# Reading a minibinder interface on a bacterial response regulator

The target is a response regulator transcription factor from a Chloroflexota bacterium, possibly just one domain of it. The site is a largely hydrophobic helix face, edged with acidic side chains and flanked by a loop that leads into another helix.

Target sequence: MNSEHSLHSESNGCVIVVDDHDDLRQMLCLALETAGFDVIEADTQLELQRRLAHCQPDAVVLDLQRSEADGLALLTRMRARQNLSMVPIVFLSGSDAEDFRYDAMCAGADWFGVRPLGMLELQNRVGELIRNGRPDATHSQIGPRRPPHILRLQPTG

Starting binder, a helical miniprotein of 84 residues: QSEEEREEEREQFIRLRKYIAQLQWNYYFYEDFDEEIRREINELVAELREQLRGLPKNDPEFVEASKKLSEKAEDFLKKIKKKQ

The binder initially uses its first helix. Its Trp25 lies among target Met27, Leu28, Ala31, Leu117, Gly118, Met119 and Leu122, and hydrogen bonds to the backbone of Leu117.

Every structure and binding verdict here comes from prediction, not measurement. Each mutant changes the binder and is compared with the parent sequence, meaning the best design so far.

## 1. What does proline 56 to arginine do?

Pro56 sits in a binder loop with no stable target contact.

Result: The substitution is predicted to be advantageous, and this mutant becomes the parent sequence. Arg56 has no stable partner either, so contacts do not explain the gain.

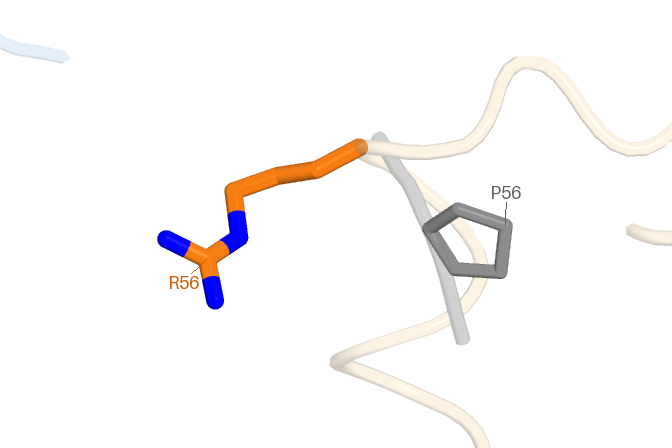
Proline 56 to arginine, with the old side chain gray and the new one orange; target residues, blue in these close-ups, are too distant to appear. These views use one predicted model apiece and draw its polar contacts as dashes; a bond that most other predictions lack is treated as absent in the text.

## 2. What about glutamate 7 to leucine, glutamine 22 to glutamate and tyrosine 28 to methionine?

All lie in the first helix. Glu7 has no lasting contact, Gln22 rests on target Met119, and Tyr28 lies against target Asp23, Leu24 and Met27, hydrogen bonding to the aspartate.

Result: Predicted binding is far weaker, and the parent sequence stays. No reliable pose emerges. Losing the tyrosine is a plausible cause, but the substitutions cannot be separated.

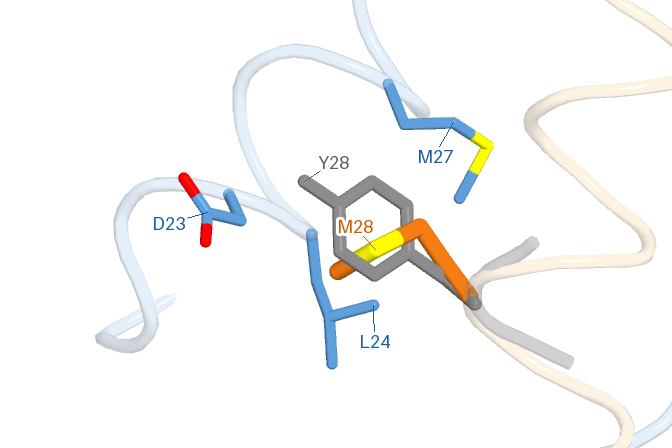
Tyrosine 28 to methionine beside target Asp23, Leu24 and Met27.

## 3. How does phenylalanine 29 to tyrosine fare?

Phe29, in the first helix, touches target Met27, Arg115, Pro116 and Leu117.

Result: Predicted affinity rises sharply, and the substitution is carried forward. Tyr29 keeps those partners and adds target Leu24. Tyrosine preserves the ring while adding a hydroxyl, which may suit a partly exposed pocket edge, although no new hydrogen bond appears.

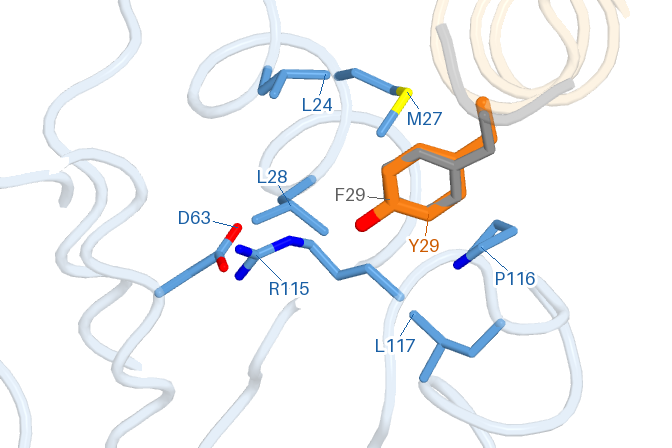
Phenylalanine 29 to tyrosine among target Leu24, Met27, Arg115, Pro116 and Leu117.

## 4. What follows from phenylalanine 13 to leucine?

Phe13 belongs to the first helix and has no steady hold on the target.

Result: The change is predicted to be damaging and is dropped. Leu13 makes no steady contact either, leaving the loss unexplained by the interface.

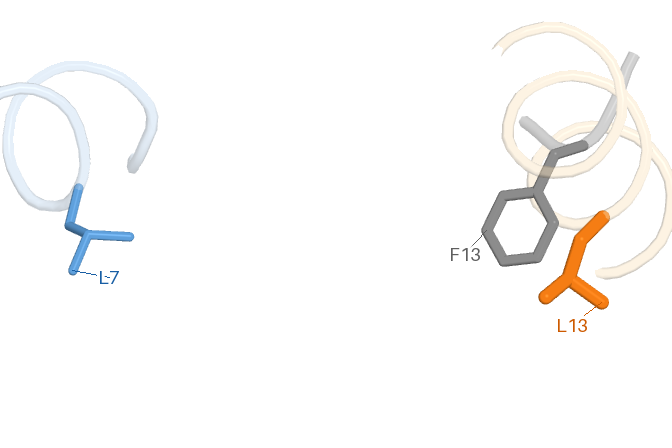
Phenylalanine 13 to leucine near target Leu7.

## 5. What does tyrosine 28 to asparagine do?

In the parent sequence, Tyr28 covers target Asp23, Leu24 and Met27.

Result: Predicted affinity falls steeply, so tyrosine stays. Asn28 still meets Leu24 and Met27 but no longer Asp23. A small polar amide is probably a poor cover for these greasy side chains.

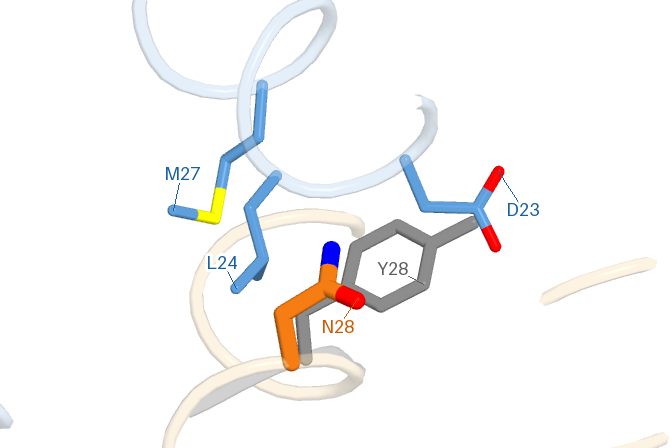
Tyrosine 28 to asparagine beside target Asp23, Leu24 and Met27.

## 6. What about arginine 10 to tyrosine, phenylalanine 13 to asparagine and glutamine 22 to glutamate?

Along the first helix, Arg10 grazes target His8, Phe13 has no stable partner, and Gln22 now only brushes target Met119.

Result: Predicted binding is weaker, and none is kept. The pose shifts, with Tyr10 settling on His8 and Glu22 on Met119, while Asn13 stays unengaged. Closer contact does not guarantee a better prediction, and no single substitution can be blamed.

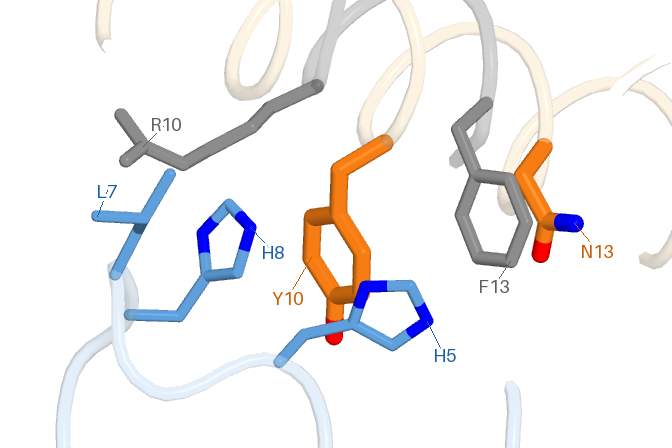
Arginine 10 to tyrosine and phenylalanine 13 to asparagine near target His5, Leu7 and His8.

## 7. How does glutamine 24 to leucine fare?

Gln24, in the first helix, lightly touches target Met27 and Leu30.

Result: This substitution is predicted to be damaging and is set aside. Leu24 presses on Met27, the pose moves, and binder Arg49 gains a hydrogen bond to target Gln26. Leucine looks well matched to methionine, but the adjustment may cost more than the contact returns.

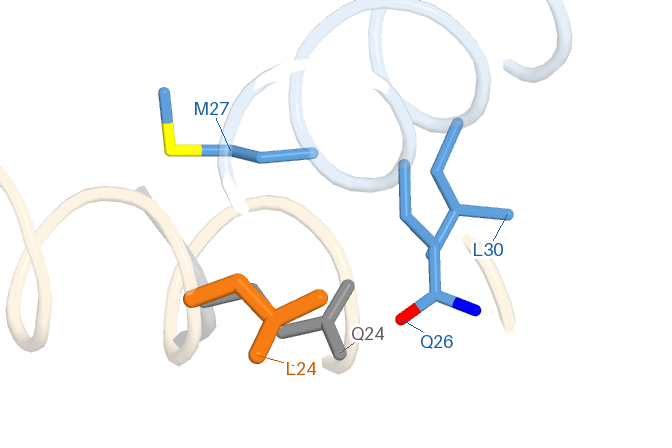
Glutamine 24 to leucine near target Gln26, Met27 and Leu30.

## 8. What follows from glutamate 3 to lysine, arginine 15 to glutamate and arginine 17 to tyrosine?

Of these first-helix residues, only Arg17 engages the target, through a salt bridge to Glu33.

Result: Predicted binding is stronger, and all three join the parent sequence. Lys3 and Glu15 make no stable contact, while Tyr17 skims target Leu7 and Thr34.

A shifted pose brings in the second helix: binder Asn42 touches and hydrogen bonds to target Asp23, and binder Val45 meets target Leu30. Meanwhile binder Ile20, Tyr28 and Tyr29 lose target Leu30, Asp23 and Leu117, respectively. The broader footing may explain the gain, which belongs to the trio as a whole.

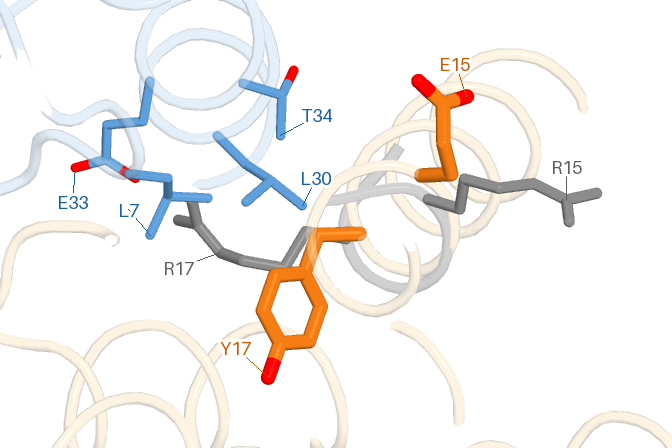
Arginine 17 to tyrosine and arginine 15 to glutamate, with target Leu7, Leu30, Glu33 and Thr34.

## 9. What does tyrosine 28 to valine do?

Tyr28 now rests on target Leu24 and Met27.

Result: Valine is predicted to be severely damaging and is discarded. It touches the same residues, while the pose shifts and binder Trp25 picks up target Leu122. With asparagine also faring badly, the position seems to need the ring's size and shape, beyond simple hydrophobicity.

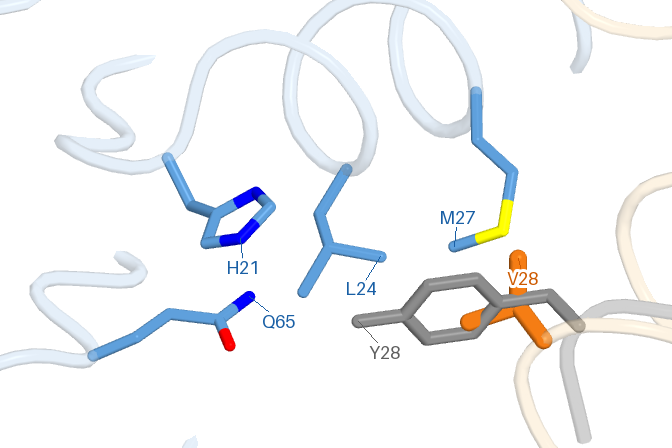
Tyrosine 28 to valine near target His21, Leu24, Met27 and Gln65.

## 10. What about arginine 6 to phenylalanine, lysine 18 to glutamate and glutamine 22 to isoleucine?

In the first helix, Arg6 has no lasting partner, Lys18 leans on target Thr34, and Gln22 on target Met119.

Result: Predicted affinity drops a long way, and the parent sequence stands. Phe6 and Ile22 hold nothing steadily, and Glu18 only grazes Met119. In the shifted pose, binder Tyr17 gains target Leu30 but binder Tyr30 loses target Pro116. Giving up the contacts at 18 and 22 together may be costly.

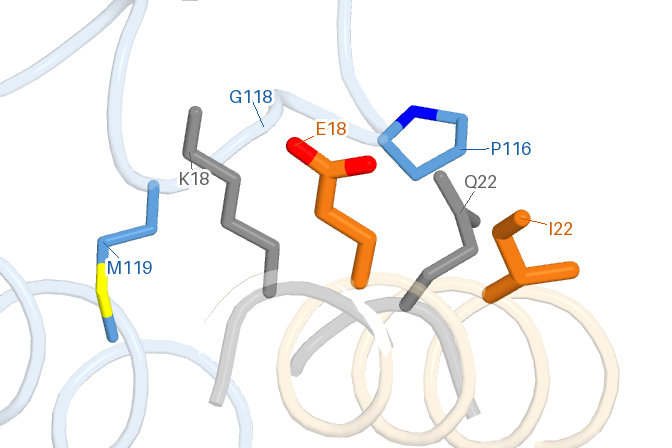
Lysine 18 to glutamate and glutamine 22 to isoleucine near target Pro116, Gly118 and Met119, with the old binder overlaid on the new pose.

## 11. How does leucine 69 to valine fare?

Leu69 lies in the third helix, without stable target contact.

Result: The substitution is predicted to be tolerated, with essentially no change, and the parent sequence is retained. Val69 is also uninvolved, as fits a conservative swap away from the interface.

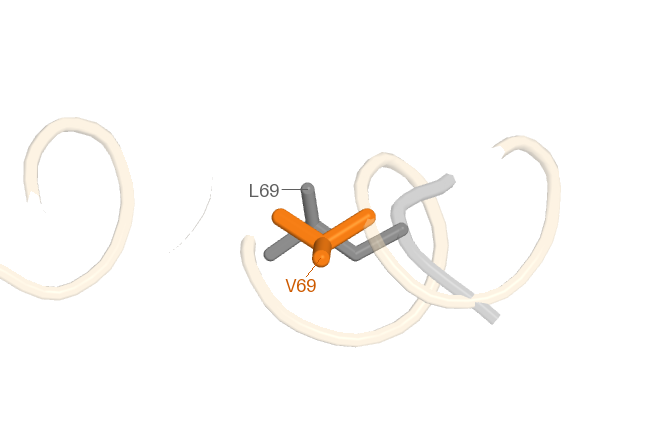
Leucine 69 to valine, with no target residue near enough to show.

## 12. What does lysine 18 to glutamate do alone?

Binder Lys18 lies against target Thr34.

Result: Predicted binding is weaker, so lysine stays. The binder adopts a different pose, with Glu18 on target Gly118. A negative charge may be unwelcome near target Glu33, the neighbor of Thr34.

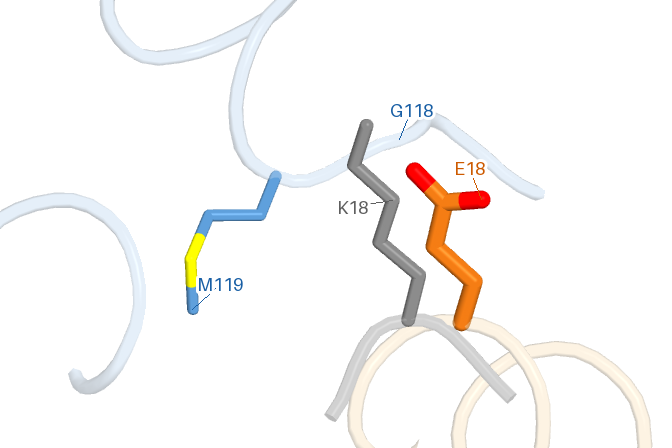
Lysine 18 to glutamate near target Gly118 and Met119, with the old binder overlaid on the new pose.

## 13. What follows from aspartate 75 to lysine?

Asp75, in the third helix, has no steady target partner.

Result: Predicted affinity falls, and the mutant is dropped. Lys75 makes no contact of note, yet the pose shifts, bringing binder Arg49 against target Glu33 and binder Leu52 against Glu33 and Thr34. Any effect of the charge reversal is presumably indirect.

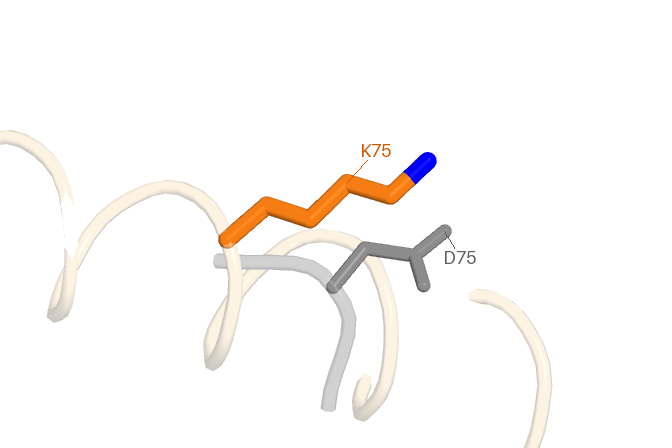
Aspartate 75 to lysine, too far from the target for any of its residues to appear.

## 14. What about arginine 6 to phenylalanine, tyrosine 17 to arginine and asparagine 42 to arginine?

Arg6 is unengaged and Tyr17 brushes target Leu7 and Thr34. Asn42, in the second helix, hydrogen bonds to target Asp23.

Result: The combination is predicted to be damaging and is not kept. Arg17 regains target Leu30 and the Glu33 salt bridge, while Phe6 and Arg42 find no stable partner. The pose slides toward the earlier arrangement: binder Ile20 and Tyr28 recover their contacts, but binder Gln22, Tyr30 and Val45 lose theirs. This suggests the second helix's footing outweighs that salt bridge.

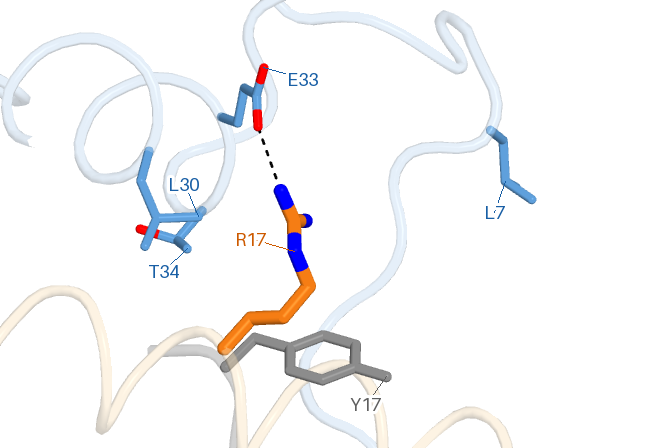
Tyrosine 17 to arginine near target Leu7, Leu30, Glu33 and Thr34.

## 15. How do tyrosine 17 to phenylalanine, glutamine 24 to isoleucine and tryptophan 25 to leucine fare?

Tyr17 grazes target Leu7 and Thr34, and Gln24 now rests on target Met27. Trp25 fills the hydrophobic pocket and hydrogen bonds to the target's Leu117 backbone.

Result: Predicted binding is much weaker, and the parent sequence remains. Phe17 loses touch, Ile24 scarcely reaches Met27, and Leu25 keeps only Met27 and Met119. Contacts gained in the shifted pose, including a hydrogen bond from binder Arg56 to the target's Gly36 backbone, do not compensate. Leucine lacks tryptophan's bulk and hydrogen bond donor, making it the likeliest cause, though it is not tested alone.

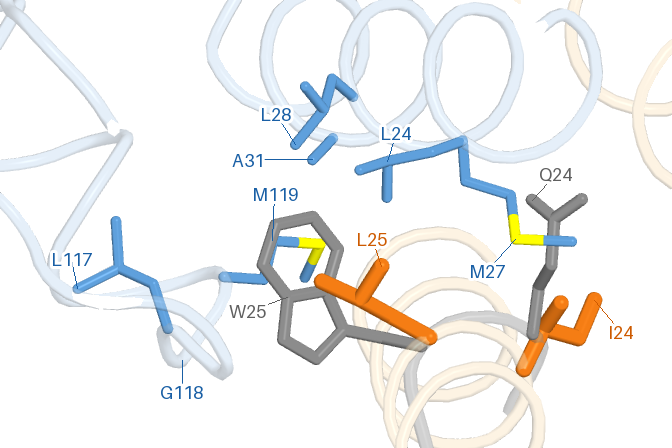
Tryptophan 25 to leucine and glutamine 24 to isoleucine among target Met27, Leu28, Ala31, Leu117 and Met119.

## 16. What follows from alanine 21 to leucine, tyrosine 30 to glutamine and lysine 57 to glutamine?

In the first helix, Ala21 nestles against target Leu30 and Met119, and Tyr30 against target Pro116. Loop residue Lys57 touches target His8.

Result: Predicted affinity falls heavily, and all three are discarded. Leu21 adds target Thr34, but neither glutamine holds a partner. The pose shifts, costing binder Lys18 its Thr34 contact, Tyr29 its Met27 contact and Asn42 its hydrogen bond. Leucine may wedge the helices apart, though the other substitutions could matter as much.

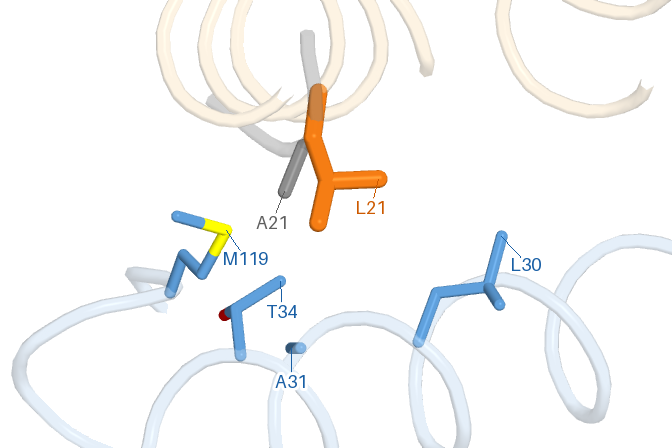
Alanine 21 to leucine among target Leu30, Ala31, Thr34 and Met119.

## 17. What does asparagine 58 to glycine do?

Asn58, in a binder loop, just reaches target Ser9.

Result: Glycine is predicted to be damaging, so asparagine stays. The light contact disappears, and binder Arg49 and Leu52 shift as they do in mutant 13. A more flexible loop might position the helices less well.

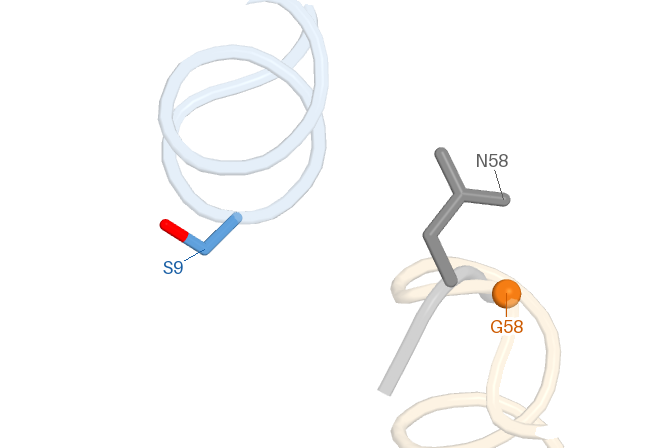
Asparagine 58 to glycine near target Ser9.

## 18. How does glutamine 24 to phenylalanine fare?

Binder Gln24 lies against target Met27.

Result: Predicted binding is weaker, and glutamine is retained. Phe24 only skims Met27. The pose shifts, with binder Tyr28, Tyr29 and Asn42 gaining contacts to target Asp23, Leu24 and Gln26, respectively. Like leucine, phenylalanine may fit poorly at an edge better served by a flexible, polar side chain.

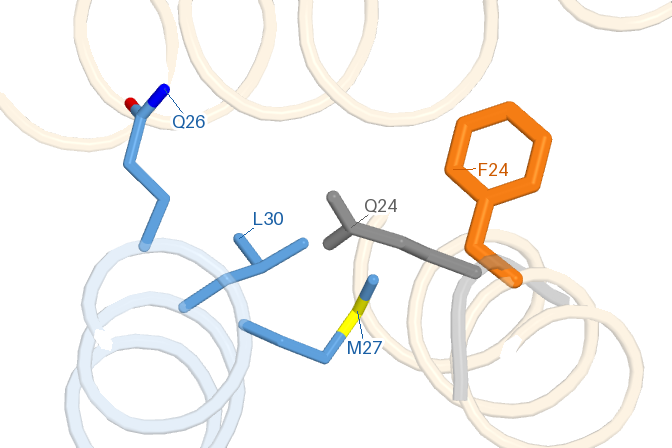
Glutamine 24 to phenylalanine near target Gln26, Met27 and Leu30.

## The best design and what this target wants

Mutant 8 is the best overall, with a confidently modelled interface and far stronger predicted binding than the start. It carries Lys3, Glu15, Tyr17, Tyr29 and Arg56.

Final sequence: QSKEEREEEREQFIELYKYIAQLQWNYYYYEDFDEEIRREINELVAELREQLRGLRKNDPEFVEASKKLSEKAEDFLKKIKKKQ

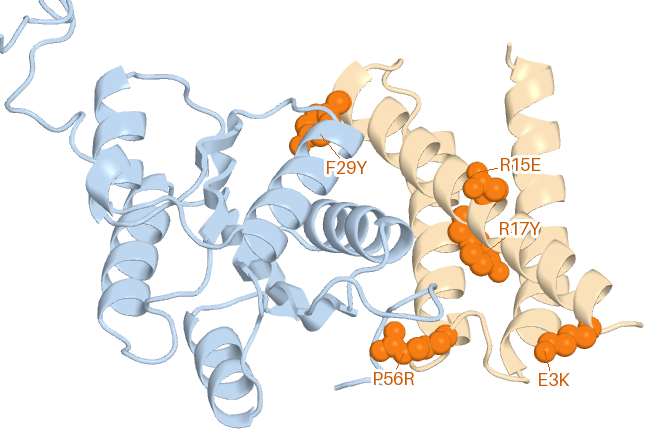
The final complex, with the target pale blue, the binder pale orange and side chains that differ from the start as orange spheres.

The predictions favor an aromatic cluster on the binder's first helix. Trp25 fills the pocket between target Met27 and Met119 and hydrogen bonds to the Leu117 backbone. Tyr28 covers target Leu24 and Met27, while position 29, where tyrosine is strongly preferred to phenylalanine, meets target Met27, Arg115 and Pro116. Nearby, the favored design keeps a small Ala21 and a Tyr30 on target Pro116, though neither is tested alone.

Around that core, the predictions favor polar Gln24, positive Lys18 and support from the second helix: Asn42 on target Asp23 and Val45 on target Leu30. In the final model, binder Arg49 forms salt bridges with target Glu33 and Glu41, and binder Arg56 with target Asp38, complementing the site's acidic rim.

The changes to avoid, by these predictions, are shrinking the aromatic anchors, placing hydrophobic bulk at 24 and making 18 acidic. Positions with little or no target contact also deserve care, since substitutions at 13, 58 and 75 all lower predicted affinity.